The target is a gamma-glutamylcyclotransferase AIG2-like domain-containing protein from Planctomycetia. Its binding site is a helix flanked by loops, and the binder is a 63-residue miniprotein.

Target sequence: MEIDTISSVFVYGTLKRGQCRGDMWPFEPLRVSAVFTHGTLFDRHDYPAMTSGTDNVFGEKWDFRPEQMQRVLKVLDAIEGANQPGVPDLYRRVVVMTWGLGESGSAEHRIDADTSRKAYTYHYASDPLDDGFTHILPDHVTLGHVGPGVHWPTSLRY

Starting binder: QSIVEKALEAAEKKVEKYQKIKDSGKATLKDLRKLAKFRNLAELFEELKEDGVEPPEGLLFFV

Folding the sequences together gives this model.
Amino acid sequence: MEIDTISSVFVYGTLKRGQCRGDMWPFEPLRVSAVFTHGTLFDRHDYPAMTSGTDNVFGEKWDFRPEQMQRVLKVLDAIEGANQPGVPDLYRRVVVMTWGLGESGSAEHRIDADTSRKAYTYHYASDPLDDGFTHILPDHVTLGHVGPGVHWPTSLRY
Amino acid sequence: QSIVEKALEAAEKKVEKYQKIKDSGKATLKDLRKLAKFRNLAELFEELKEDGVEPPEGLLFFV
Repeated sequence: MEIDTISSVFVYGTLKRGQCRGDMWPFEPLRVSAVFTHGTLFDRHDYPAMTSGTDNVFGEKWDFRPEQMQRVLKVLDAIEGANQPGVPDLYRRVVVMTWGLGESGSAEHRIDADTSRKAYTYHYASDPLDDGFTHILPDHVTLGHVGPGVHWPTSLRY
Repeated sequence: QSIVEKALEAAEKKVEKYQKIKDSGKATLKDLRKLAKFRNLAELFEELKEDGVEPPEGLLFFV
């Protein structure tokens, strides 16, 4: 049973609206917002990977009813190969902070104690460079007040 | 047949497929991940069916 107040997921890849899995969520979200988090983003054409890092990673925050989160995470863990019995993790589920793109854009001025900015997301469990990914460099895209950032697919206009 | 019943049936067929591959001794890591994925999805769909919850039809493409 999920005990915490986090009822949001940060997605940066195939689960985004307009991407190949964007219509495959198990429930309708309460809202979907354009946000960023901090990390390092990698591409392999078929899907991206993210690890910890200091780049501004653009994506979406999907908000769900708290009572739906256990089932949402069960689907996402299955999709991402996290916490699956008898196999090594492909991705690991972690908690990250998110910030809206329509905000001031300065993460330093937006230290957020509000748990509504926390979201589950998926970090690649190993080194993406060993698995055929290439690093998406932070100078690809700049959006609003956030500064230089990265997104997937790299052809997407923000 | 409801959307959840179709999804459960599809997931169960995938579990059977990948379980046979595992039992053959020829399963790759990718096959084992698929087996684990479909087992978890089948478990979820059974829960949704018991609760009378219908997922969006797009979920069928996922299975």

The target's helix offers charged R71 and K74 beside nonpolar V75, A78 and I79, with loop residues C20 to E28 on one flank and Q84 to L90 on the other. The binder meets this site mainly through its second helix. All structures and outcomes here come from comparing computer predictions of the interface, and none was measured. Each round ranks one binder substitution against the parent, the best design so far.

## Round 1: F61→K

What does F61→K do in the binder's third helix? It is predicted to improve binding and is carried forward. Phenylalanine only grazes target M24, whereas lysine forms a salt bridge with target D23, probably a better use of this position. Binder L29, N40 and P56 also gain contacts.

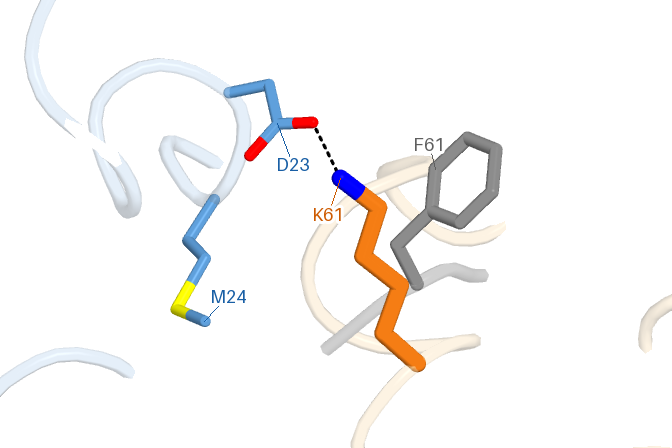
F61→K beside target D23 and M24, with the old side chain gray, the new one orange and target residues blue. Each close-up shows one of several predicted models, with close polar atoms joined by dashes; the discussion ignores those that don't recur across predictions.

## Round 2: R33→M

How does R33→M fare in the second helix? Predicted affinity is far lower. Arginine lies against target V87 and L90 and hydrogen-bonds to the backbone of target P88. Methionine's side chain cannot donate that bond, which may be why the variant cannot be placed reliably.

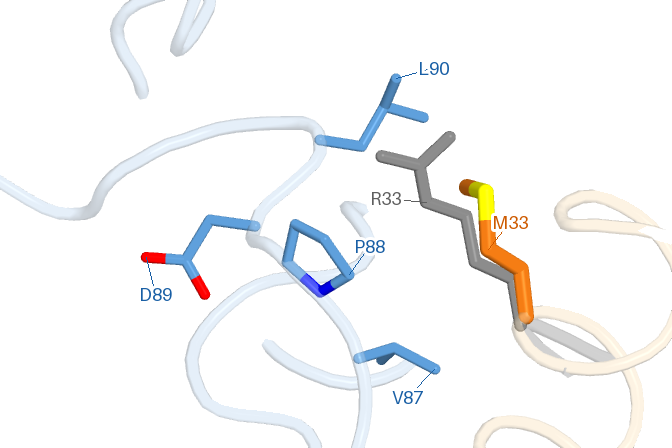
R33→M, overlaid on the parent's pose, near target V87, P88 and L90.

## Round 3: L48→Q

What follows from L48→Q, late in the second helix? The variant is a poorer predicted binder. Leucine rests against target R71, while glutamine leaves the binding arrangement uncertain. A polar amide may be less suited to the hydrocarbon part of that arginine.

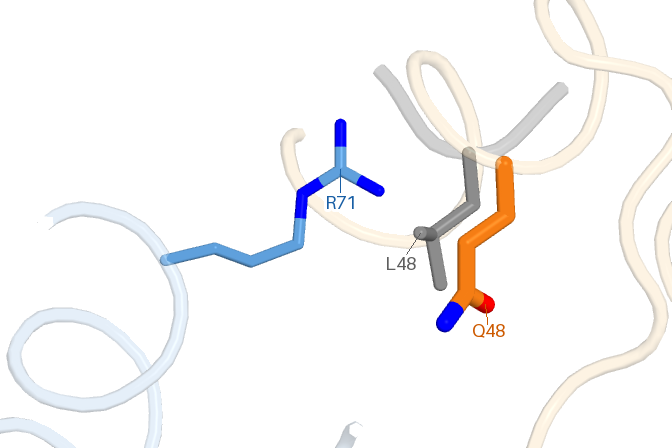
L48→Q beside target R71.

## Round 4: L48→M

And L48→M at the same position? This is a far better predicted binder and becomes the parent. Like leucine, methionine touches target R71, so that contact alone does not explain the gain. Its flexible, nonpolar chain may let neighbours settle: binder E47 gains a salt bridge with target R71, and binder L44 shifts from target R71 to K74, although binder E43 loses its packing there.

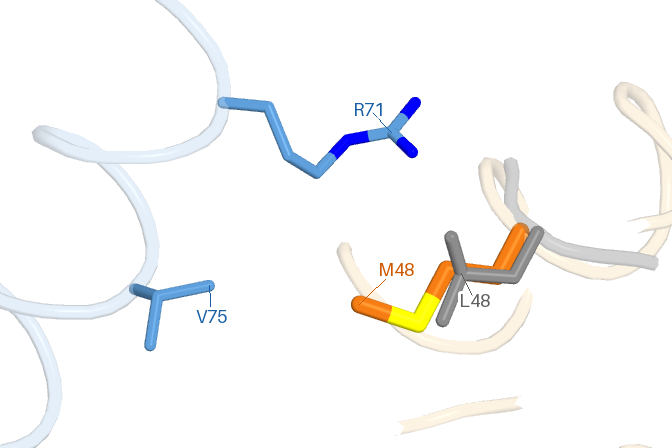
L48→M with target R71 and V75.

## Round 5: L44→H

What happens with L44→H, facing the target's helix? It is predicted to be very damaging. Leucine sits against target K74 and V75, while histidine meets target P26, R71 and V75, and contacts around the binder's third helix rearrange. A polar ring probably fits this nonpolar patch poorly.

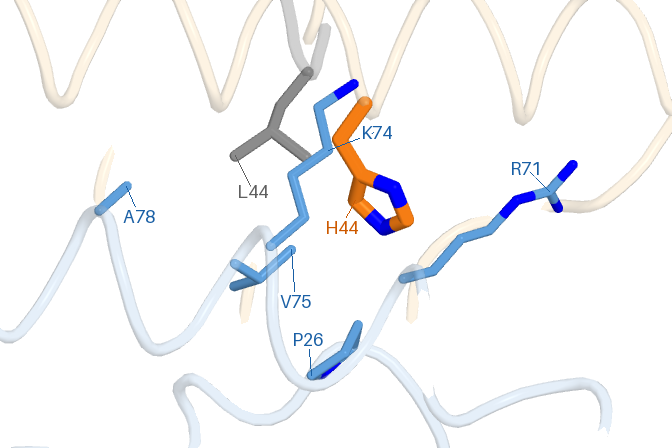
L44→H among target P26, R71, K74, V75 and A78.

## Round 6: D51→W

How does D51→W affect the design? It is predicted to impair binding severely. Aspartate, at the end of the second helix, forms a salt bridge with target R71. Tryptophan removes the charge and adds bulk, and either could explain why no dependable complex emerges.

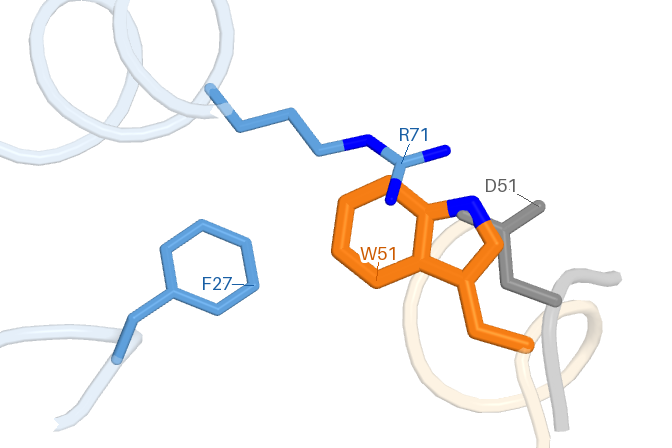
D51→W near target F27 and R71.

## Round 7: F62→G

What comes of F62→G in the third helix? Predicted affinity is much lower. The phenylalanine ring nestles against target R21, M24 and I79, but glycine holds no consistent contact, presumably leaving that patch uncovered.

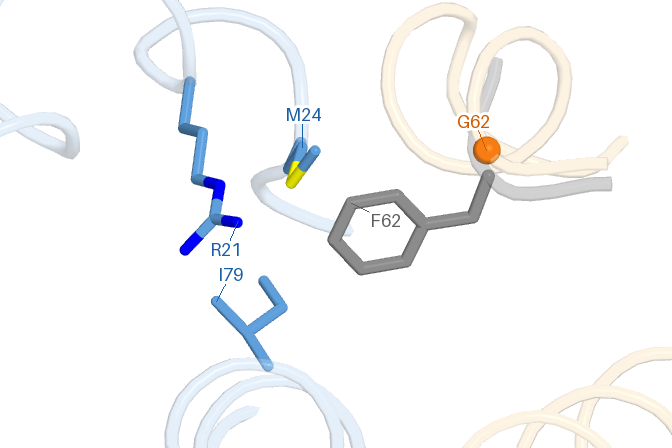
F62→G with target R21, M24 and I79.

## Round 8: L32→W

Does L32→W, in the second helix, make a difference? It is predicted to be tolerated, with essentially no change, so the parent stays. Leucine only brushes target V87. Tryptophan makes fuller contact with it, but to no evident benefit.

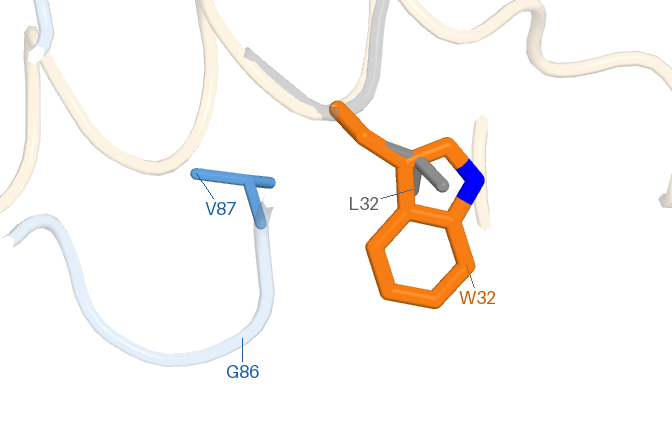
L32→W beside target G86 and V87.

## Round 9: L44→Q

Where does L44→Q rank? It gives a much poorer predicted binder. Leucine's contacts with target K74 and V75 give way to an uncertain placement. As with histidine, polarity seems unwelcome here.

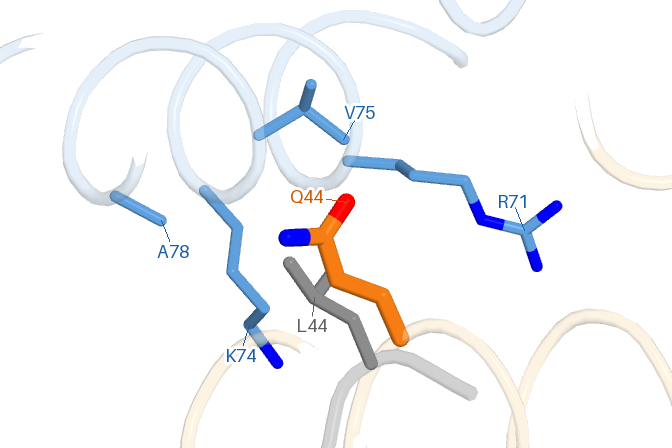
L44→Q among target R71, K74, V75 and A78.

## Round 10: A36→P

What is the effect of A36→P within the second helix? The substitution is predicted to be highly damaging. Alanine only skims target Q84, P85 and V87, yet the proline variant has no reliable fit. Proline lacks a backbone NH and probably distorts the helix.

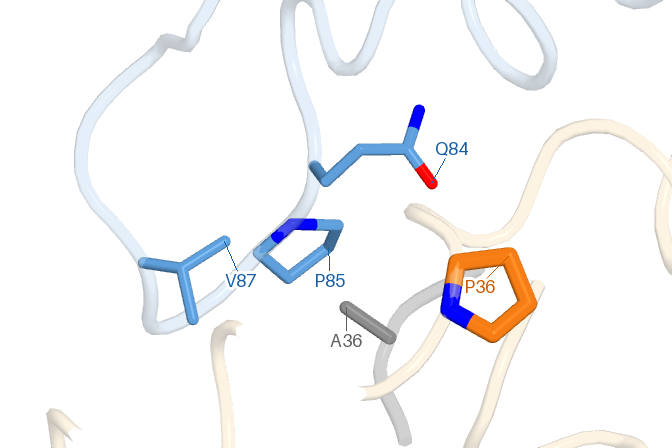
A36→P, overlaid on the parent's pose, near target Q84, P85 and V87.

## Round 11: L29→F

How about L29→F, early in the second helix? Predicted affinity is far lower. Leucine leans on target P88, whereas with phenylalanine the binder's position is unclear. The rigid ring may be too large to sit against this loop.

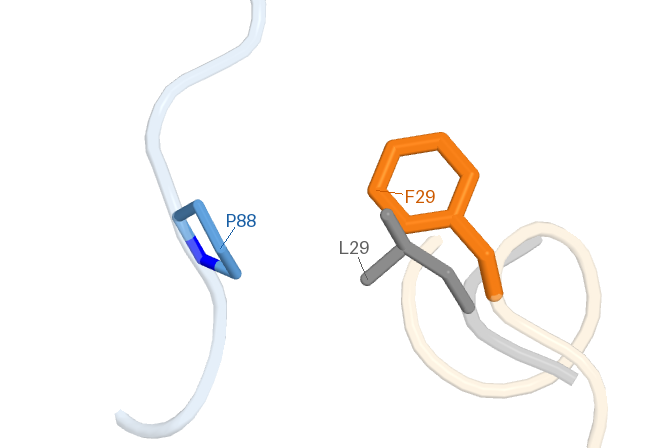
L29→F, overlaid on the parent's pose, beside target P88.

## Round 12: R33→L

What does R33→L bring? It is predicted to impair binding greatly. Arginine's contacts with target V87, P88 and L90 are replaced by no convincing arrangement. Like methionine, leucine offers nonpolar surface but no side-chain hydrogen bond, a likely shared weakness.

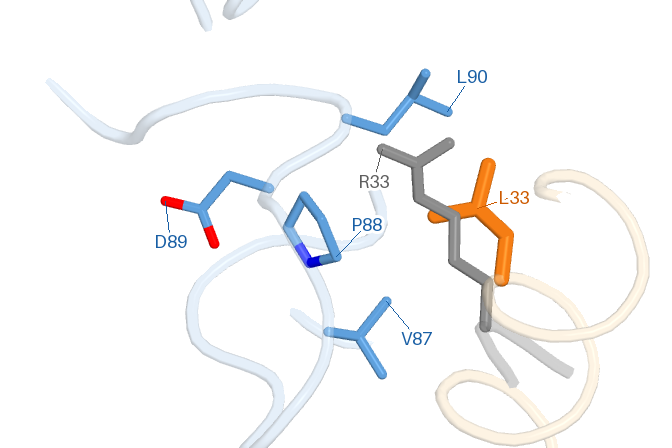
R33→L near target V87, P88 and L90.

## Round 13: N40→T

How does N40→T play out midway along the second helix? It is predicted to be strongly advantageous and is kept. Threonine preserves asparagine's contact with target A78 and hydrogen bond to target Q84, and also packs against target K74. Its methyl group plausibly adds nonpolar contact while its hydroxyl fills the polar role.

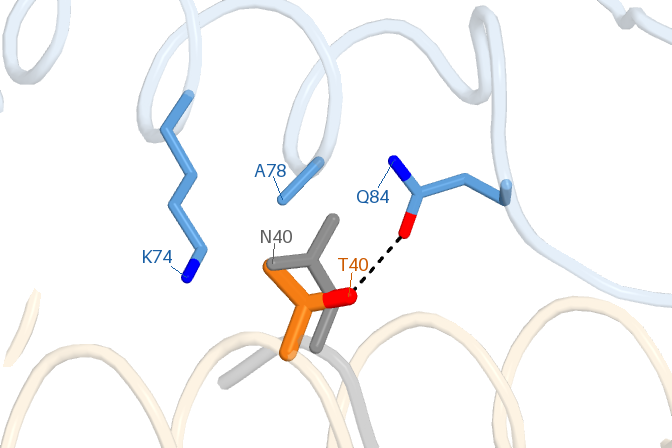
N40→T with target K74, A78 and Q84.

## Round 14: G58→M

What results from G58→M in the third helix? The variant is a far poorer predicted binder. Glycine makes a backbone-to-backbone hydrogen bond with target D23, and with methionine the complex is poorly defined. A side chain may obstruct that close approach or alter the local backbone shape.

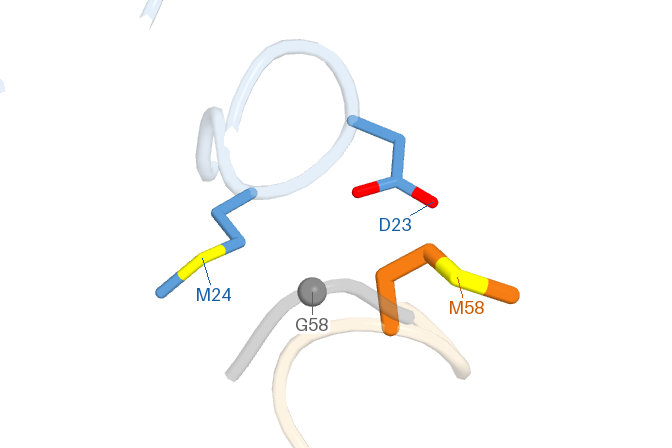
G58→M near target D23 and M24.

## Round 15: L44→V

How does L44→V compare with the parent? Predicted affinity is higher, and this variant becomes the parent. Valine retains leucine's contacts with target K74 and V75 and adds target R71. Being smaller but still nonpolar, it may let the helices sit closer, since binder L41 now reaches target V75 and A78. The gain comes despite losing binder G58's backbone hydrogen bond and some packing by binder P56.

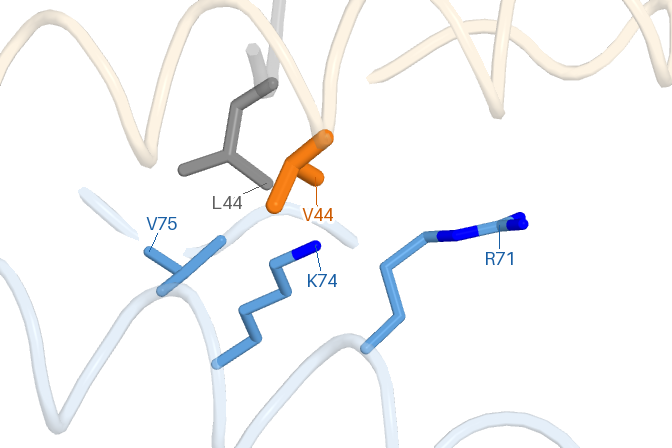
L44→V among target R71, K74 and V75.

## Round 16: R33→L

What does R33→L do in a parent that now carries T40 and V44? Again it is predicted to be very damaging. Leucine touches target G81 instead of V87 and L90, and the hydrogen bond to target P88 is gone. Binder L29 also loses target V87 and P88, suggesting that arginine helps align this end of the interface.

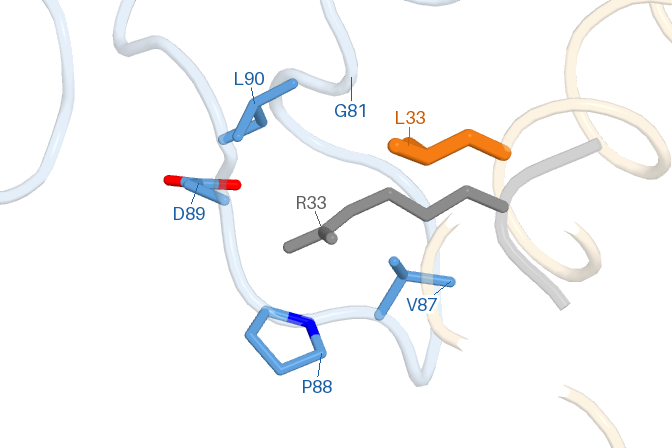
R33→L with target G81, V87, P88 and L90.

## The resulting design

The best design carries N40→T + L44→V + L48→M + F61→K. It is a far better predicted binder than the start, and its interface is modelled with confidence.

Final binder: QSIVEKALEAAEKKVEKYQKIKDSGKATLKDLRKLAKFRTLAEVFEEMKEDGVEPPEGLLKFV

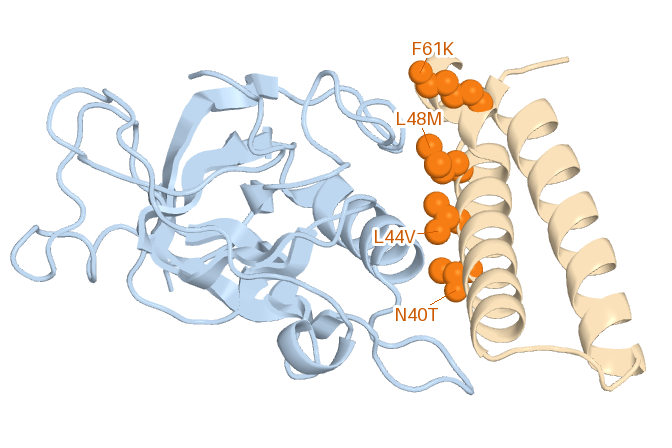
The whole final complex, with the target pale blue, the binder pale orange and side chains that differ from the start as orange spheres.

## What this target wants

Against the target's helix, the predictions favor nonpolar packing bordered by acidic residues. On the binder, that means compact valine at 44, flexible methionine at 48, and threonine at 40, which both packs and hydrogen-bonds. Binder E43 and E47 pair with target K74, and binder D51 with target R71.

At one target loop, the predictions favor binder L29 and R33, the arginine hydrogen-bonding to the backbone of target P88. At the other, they favor a positive charge at binder position 61 for target D23 and an aromatic ring at position 62 over target M24.

They disfavor polar side chains at binder positions 44 and 48, nonpolar replacements for R33, aromatic bulk at 29 or 51, proline at 36, methionine at 58 and removal of the ring at 62. Extra contact alone, as with tryptophan at 32, need not raise predicted affinity.